A nanobody against a bacterial AMP-binding enzyme C-terminal domain

The target was a bacterial protein containing an AMP-binding enzyme C-terminal domain, and the sequence used may cover only one domain. The site spanned helices, strands and loops, and was largely polar and rich in arginine and lysine.

Target sequence: MRVEIVDPVTRRRAGPGQVGEIWVAGPSVAAGYWNRRDDNAAVFGARIAGSNDGPFLRTGDLGTLGHDGLHVNGRIKDVLIVRGVKHYPQDIEATVEASSSLVRAGCCAAFALTSGDEEQLALAVEVDPDRNALELIGRIRQAVAEAHGLQVHSIALLGAGALPKTTSGKLQRFACREGLMTGRLPATVQWTDAAPRASALAEAS

Starting nanobody: QVQLVESGGGLVQAGGSLRLSCAASGSLTLNDDYGWYRQAPGKQRELVAAIEDGVDLYYADSVKGRFTLSRDNAKNTVYLQMNSLKPEDTAVYYCNVEGLGSYWGQGTQVTVSS

The two are predicted to dock like this:
Amino acid sequence: MRVEIVDPVTRRRAGPGQVGEIWVAGPSVAAGYWNRRDDNAAVFGARIAGSNDGPFLRTGDLGTLGHDGLHVNGRIKDVLIVRGVKHYPQDIEATVEASSSLVRAGCCAAFALTSGDEEQLALAVEVDPDRNALELIGRIRQAVAEAHGLQVHSIALLGAGALPKTTSGKLQRFACREGLMTGRLPATVQWTDAAPRASALAEAS
Amino acid sequence: QVQLVESGGGLVQAGGSLRLSCAASGSLTLNDDYGWYRQAPGKQRELVAAIEDGVDLYYADSVKGRFTLSRDNAKNTVYLQMNSLKPEDTAVYYCNVEGLGSYWGQGTQVTVSS
């Protein structure tokens, strides 16, 4: 199996050690999709710009390739870009889970909400019951700021089992984000940064 | 560059069925998310059903047991089978793909008469 790291926009190979989209090729990859020849094959027929090297399967995953192998950084669709800096939700989620024993393990979803020209960090978190929700929110905000340099714009605290999950218990981040945006998540507490949206957000990072 | 073509909307009596289709083409990836949203007049657009990472299904509570989402990988087409339709299901239904970017179809009208 052949693995290439490719810029997903330019379709050129990424430089040494750079993060890019993981493209894969090989007999088993092609055989797995053989019966779908009538598809335009945008997923299965990608070619590297300039060299016409391919075809490749586009995974939609980001990674780096070094001498010690492939390292996966996350998924393109999940990346948050805040003030021009890429952040991976999994890293933020781990920080939140470590910030307090009240945060349920594997039960934090971090994602972007768009306000004007910028993405803003939002969190949906299942927590054990606590009477001092504002103190817990403060701990979460501080942990994220210290570890990542990020200001959290919005936090929803929910009871156990309230976030959308697969039958195996995996959080469905897409559904969590849409539930937060529409106000349909059954949050017990919803906190939002009260600062003026344009000027305060520009200053707060 | 992703293009989405929706079809299958129309007028139907309460209790009836419709099947919506969303054909996707362009710069797709293996782990793209597909969703159906709806927007009724004067209301926020809401997520109705989604396939996350190509395999993980989600349904809004208001449609569970009545709507079924499926995908034909060979055609890159997502279907929303809508059974036991109610007047409150009346809306414009939009297909969405989340992957390299966020892409939306133009919408298809579903009208359920009492």

Numbering runs sequentially along each chain and follows no antibody scheme. All structures were modelled and every binding outcome was predicted from them; nothing was measured.

At the start, CDR1 lay along target residues 57 to 61, acidic CDR2 residues faced target Arg75, Lys77 and Lys170, and framework and loop side chains surrounded target Phe174. Each variant was made from and compared with the best design so far, the parent sequence.

The first variant was N31S + D53E. Binder Asn31 had hydrogen-bonded to target Thr59, Asp61 and Lys77, while binder Asp53 formed salt bridges with target Arg75, Lys77 and Lys170. When these changes were introduced, the prediction was looser binding. Ser31 kept its partners and added target Arg75, whereas Glu53 gained a backbone bond to target Arg36 but lost Lys77. That loss may have mattered, although the changes were not separated here.

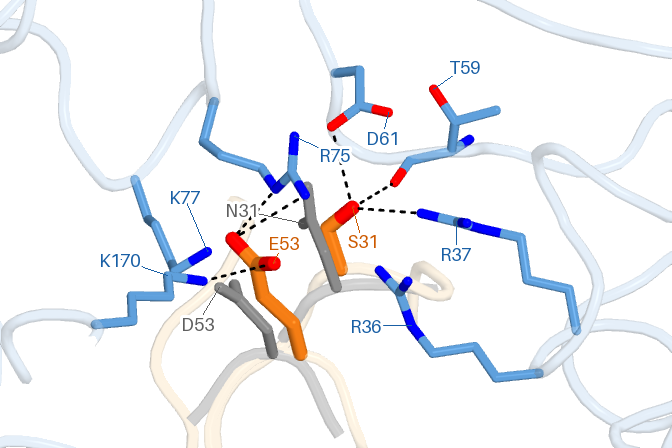
N31S + D53E, with old side chains gray, new ones orange and target residues blue, including Thr59, Asp61, Arg75, Lys77 and Lys170. These views use one predicted model apiece and draw its polar contacts as dashes; the text follows the consensus of the predictions, so the two can differ.

Y58Q replaced a CDR2 tyrosine that rested against target Gln172 and Ala175. Against the parent sequence, predicted binding was weaker. Glutamine only grazed those residues, and new contacts elsewhere apparently did not make up for the lost packing.

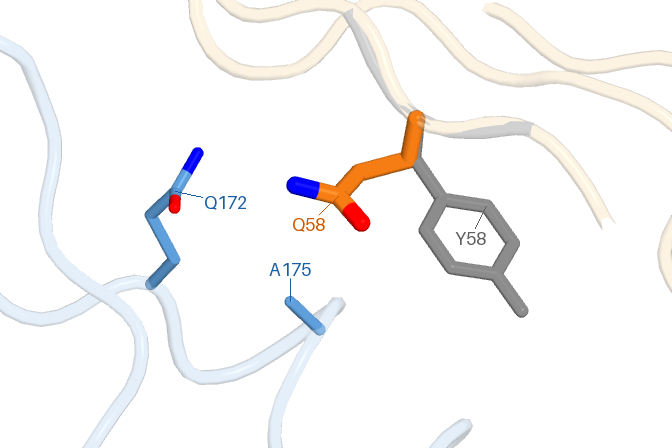
Y58Q beside target Gln172 and Ala175, with the old binder laid onto the new pose.

L28I + L57T altered binder Leu28, which brushed target Ala42, Val43 and Arg58, and binder Leu57, whose backbone bonded to target Gln172. Computed affinity, relative to the parent sequence, decreased. Ile28 brushed only target Arg58, Thr57 kept the backbone bond, and contacts were gained elsewhere, so the interface offered no clear explanation.

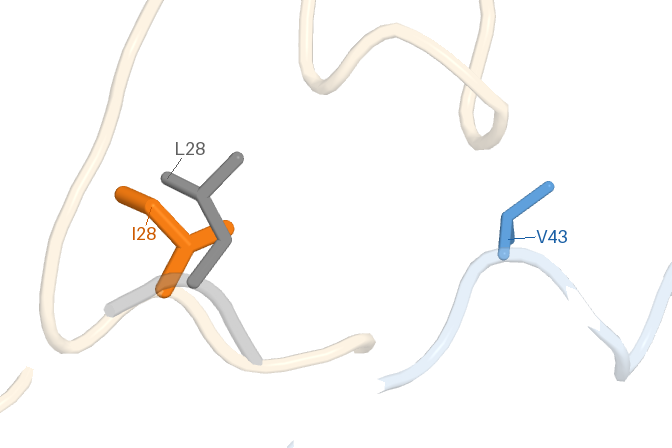
L28I beside target Val43.

L57M put methionine at the same CDR2 position, where the leucine backbone held target Gln172. With this change, recognition of the target was expected to continue about unaltered, and the parent sequence was retained. The bond persisted, plausibly because it required no particular side chain.

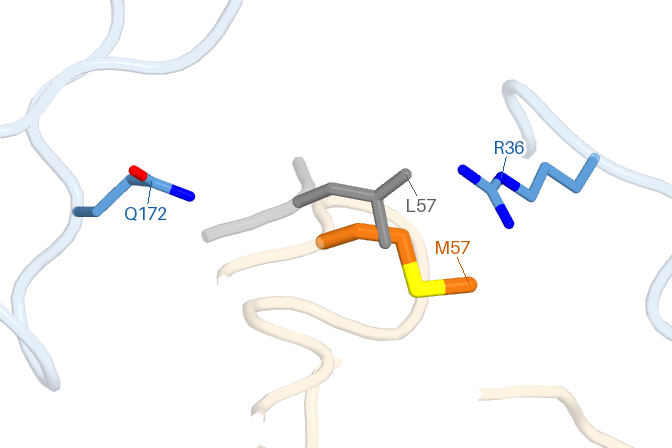
L57M near target Arg36 and Gln172.

S27P + N31G changed binder Ser27, lightly touching target Arg11 and Arg58, and binder Asn31, which lay against target Gly60 and bonded to Asp61. Introducing the pair gave looser modelled binding. Pro27 stayed peripheral. Gly31 made backbone bonds to target Thr59 and Arg75 but lost Gly60, Asp61 and Lys77, and binder Glu46 lost its salt bridge to target Arg184. Removing the polar side chain probably hurt, though proline may have contributed.

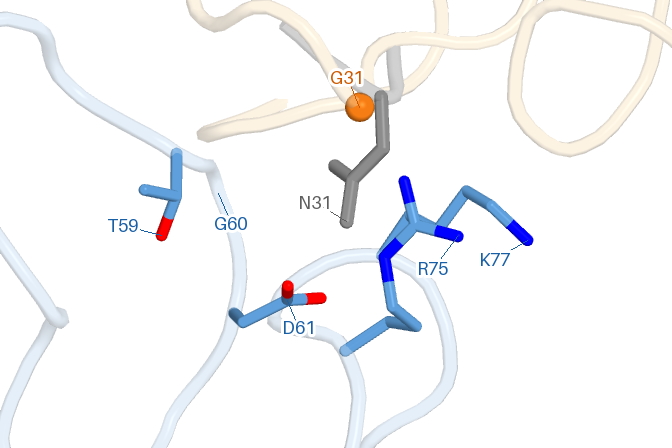
N31G among target Thr59, Gly60, Asp61, Arg75 and Lys77.

G99R added a long, positive side chain to a CDR3 glycine that skimmed target Ile76 and Lys77. Compared with the parent sequence, predicted binding was far weaker. The nanobody could not be placed reliably, so crowding and repulsion near target Lys77 were only possible explanations.

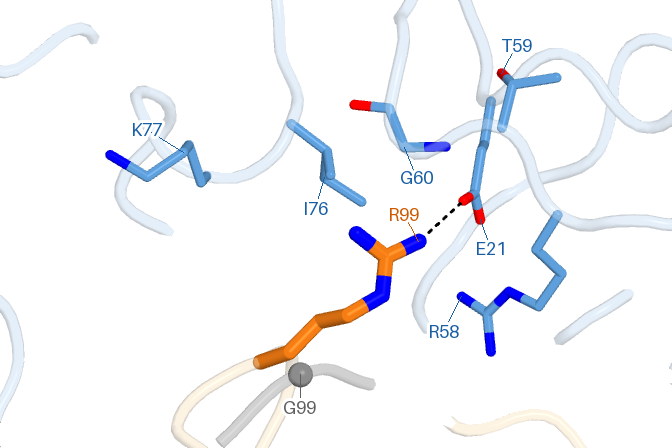
G99R with target Glu21, Arg58, Thr59, Gly60, Ile76 and Lys77.

Y58A removed the binder ring that lay on target Gln172 and Ala175. Computed affinity increased, and this variant became the parent sequence. Ala58 settled against target Thr166, as did binder Glu52, while framework Gln44 and Glu46 packed against target Thr182 and Arg184, respectively. Some packing on target Phe174 and Glu178 disappeared. Since glutamine had not helped, the benefit may have come from a compact nonpolar group allowing a different fit.

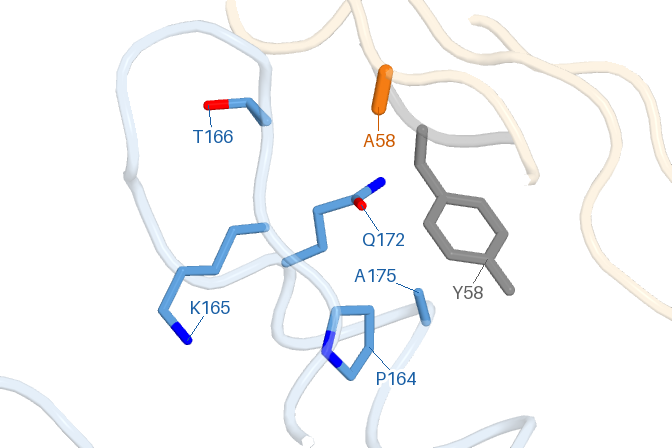
Y58A with target Pro164, Lys165, Thr166, Gln172 and Ala175.

L30G stripped a CDR1 leucine nestled among target Tyr33, Arg36, Leu57 and Thr59. Once it was made, recognition was predicted to deteriorate. Gly30 preserved the main-chain bond to target Arg58 but none of the packing, suggesting that the leucine's bulk helped anchor the loop.

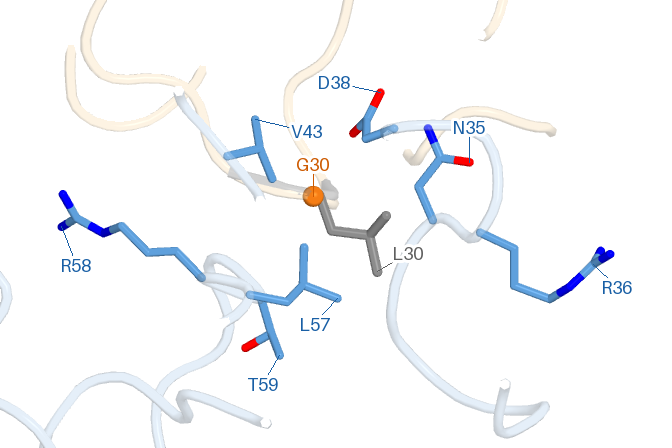
L30G with target residues including Arg36, Leu57, Arg58 and Thr59.

A58Y + G101R restored tyrosine where binder Ala58 touched target Thr166, and changed a CDR3 glycine with no persistent target contact. With both introduced, modelled binding was much looser. Tyr58 leaned on target Ala175, and the framework packing on target Thr182 and Arg184 was lost. Arg101 found no steady partner. The reversal probably explained part of the drop, and extra positive charge against a basic site may have added to it.

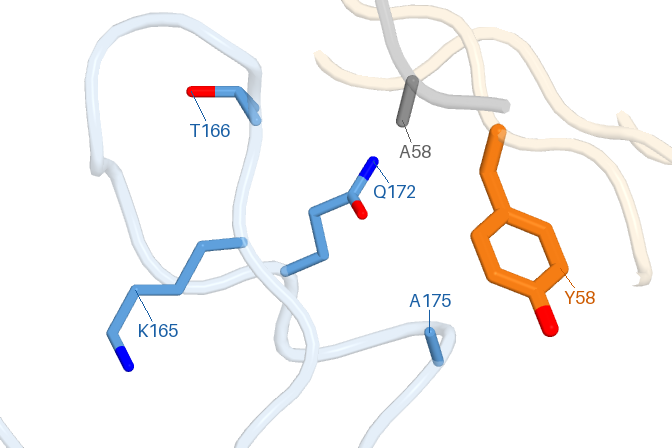
A58Y with target Lys165, Thr166, Gln172 and Ala175.

D53E, now alone, lengthened the binder aspartate that bridged target Arg75, Lys77 and Lys170. Set against the parent sequence, binding was computed to be far weaker. No dependable arrangement of the complex emerged. Because the charge was unchanged, the likely problem was the carboxylate's position within that basic cluster.

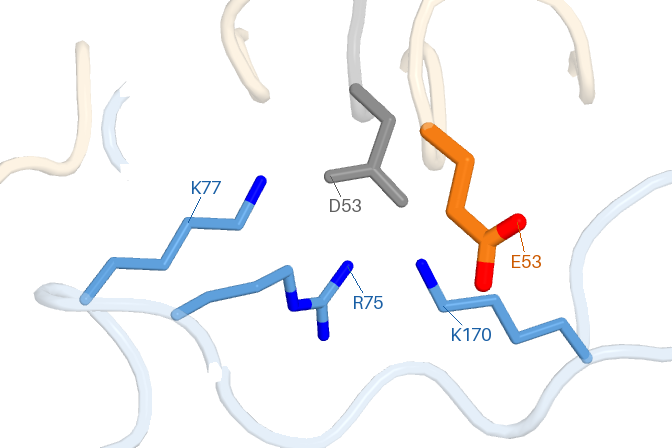
D53E laid onto the earlier design's pose, with target Arg75, Lys77 and Lys170.

G99I placed a branched hydrocarbon on the binder glycine next to target Ile76 and Lys77. Predicted affinity fell sharply from that of the parent sequence, with no trustworthy model of the complex. As neutral isoleucine and charged arginine fared alike, this position probably needed glycine's small size or backbone freedom.

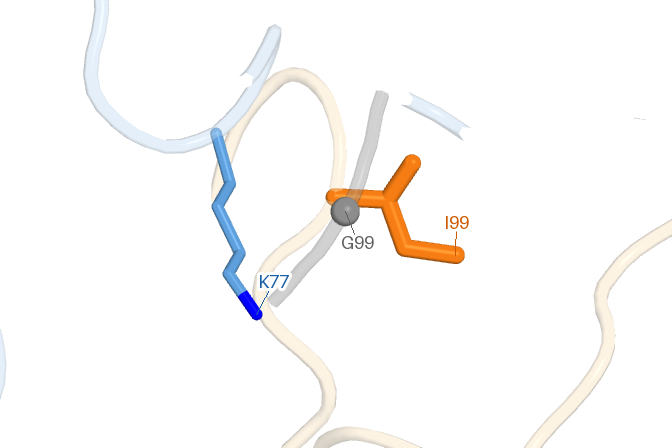
G99I laid onto the earlier design's pose, with target Lys77.

L28S + T29S shortened binder Leu28, loosely touching target Asn40, Ala42, Val43 and Arg58, and binder Thr29, which sat against target Arg58 and Gly60. With these changes, recognition was expected to worsen. Ser28 only grazed target Arg58, while Ser29 gained a hydrogen bond to target Glu21 but lost Gly60. Reduced packing at either position may have outweighed the new bond.

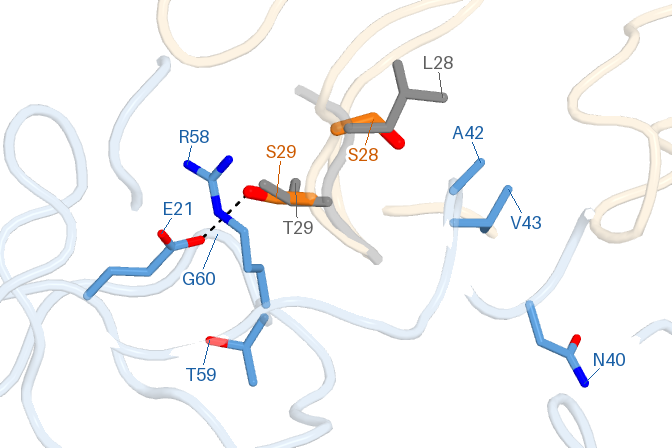
L28S + T29S with target residues including Glu21, Val43, Arg58 and Gly60.

A50V + A58L enlarged binder Ala50, which scarcely reached target Gln172, and binder Ala58, on target Thr166. Introducing them gave tighter predicted binding, and both passed into the parent sequence. Val50 now pressed against target Gln172, and Leu58 spanned target Pro164, Thr166 and Gln172. Binder Asp33 gained a hydrogen bond to that glutamine, and binder Glu52 a salt bridge to target Arg75, although binder Asp56 lost hydrogen bonds. The larger aliphatic groups probably filled the space better, but neither could be credited alone.

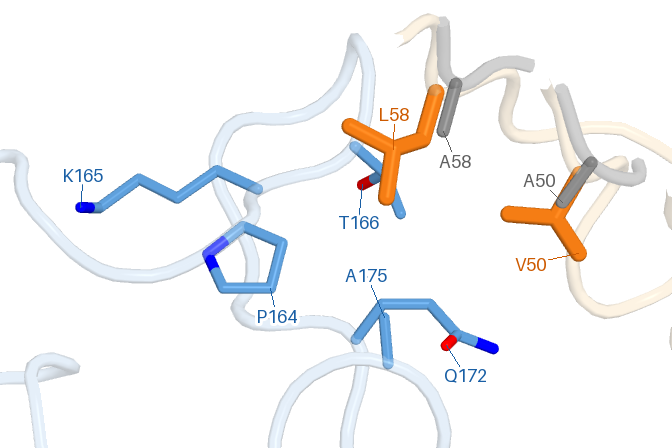
A50V + A58L with target Pro164, Lys165, Thr166, Gln172 and Ala175.

S102K replaced a CDR3 serine in glancing contact with target Phe174. Versus the new parent sequence, modelled binding was weaker. Lys102 sat near target Arg177, suggesting charge repulsion. Packing on target Phe174 grew elsewhere, but the bond from binder Asp33 to target Gln172 disappeared.

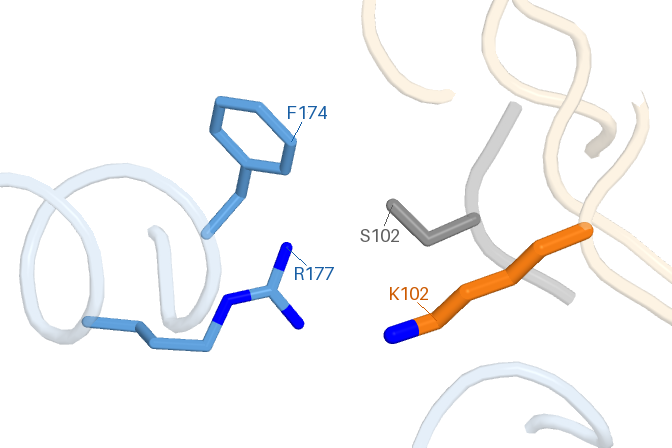
S102K beside target Phe174 and Arg177.

T29I + E98D changed binder Thr29, against target Arg58 and Gly60, and binder Glu98, against target Phe174. Computed affinity decreased greatly relative to the parent sequence. Ile29 lost target Gly60, and Asp98 traded its packing for a salt bridge to target Arg177. The nanobody shifted, and framework Gln44 let go of target Thr182 and Arg184. Either change could have disturbed the fit.

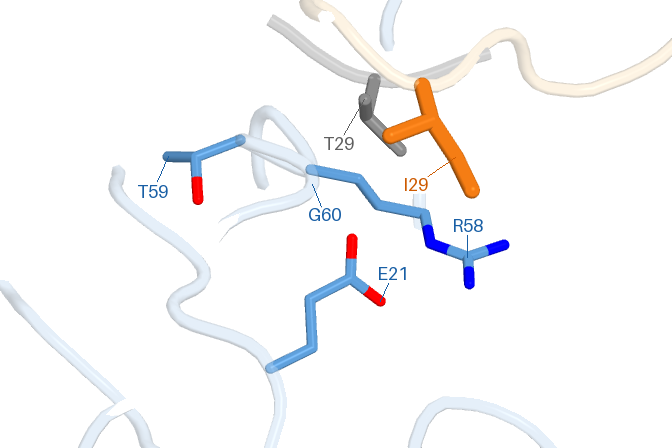
T29I with target Glu21, Arg58, Thr59 and Gly60.

L57T, on its own, changed the binder leucine whose backbone by then bonded to target Thr167. With this change, recognition was predicted to deteriorate. Thr57 made no lasting target contact, and framework packing on target Glu178 and Thr182 was lost. Since methionine had been tolerated earlier, threonine's branching or polarity close to the backbone may have unsettled this stretch.

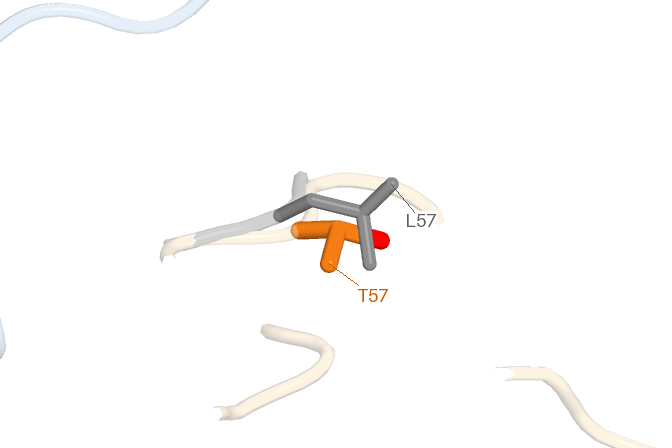
L57T, with the old binder laid onto the new pose.

The best design overall differed from the start by A50V + Y58L. It was predicted to bind better than the starting nanobody, with moderate confidence in the modelled interface.

Final nanobody: QVQLVESGGGLVQAGGSLRLSCAASGSLTLNDDYGWYRQAPGKQRELVAVIEDGVDLLYADSVKGRFTLSRDNAKNTVYLQMNSLKPEDTAVYYCNVEGLGSYWGQGTQVTVSS

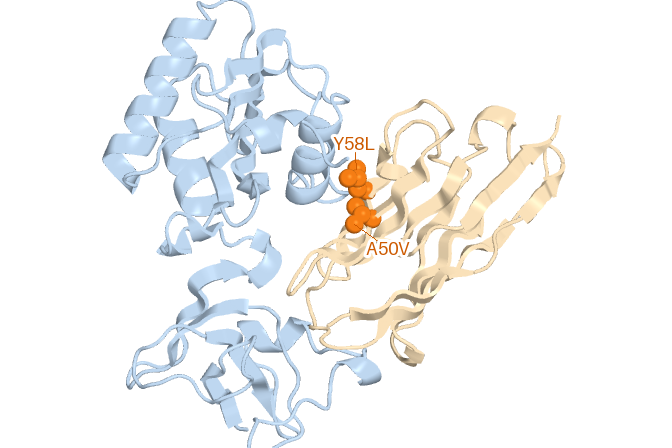
The whole final complex, with the target pale blue, the binder pale orange and the A50V + Y58L side chains as orange spheres.

Taken together, the predictions favored a binder that met this basic site with well-placed acids: Asp33, Glu52 and the short Asp53, facing target Arg75 and Lys77. Along target residues 58 to 61, they favored keeping CDR1's Thr29, bulky Leu30 and hydrogen-bonding Asn31, although only Leu30 was changed alone. Near target Pro164, Thr166 and Gln172, they preferred aliphatic side chains at binder positions 50 and 58, with valine and leucine together doing best. Binder position 57 accepted leucine or methionine, and position 99 did best as glycine. Binder Tyr37, Glu98 and Trp104 covered target Phe174, and framework residues 44 to 46 reached target Glu178, Thr182 and Arg184, though none was tested individually.

In the binder, the predictions argued against bulk at 99, a longer acid at 53, threonine at 57, glutamine or tyrosine at 58, trimming CDR1 side chains and adding positive charge to CDR3. Extra packing on target Phe174 was not in itself a sign of better predicted binding.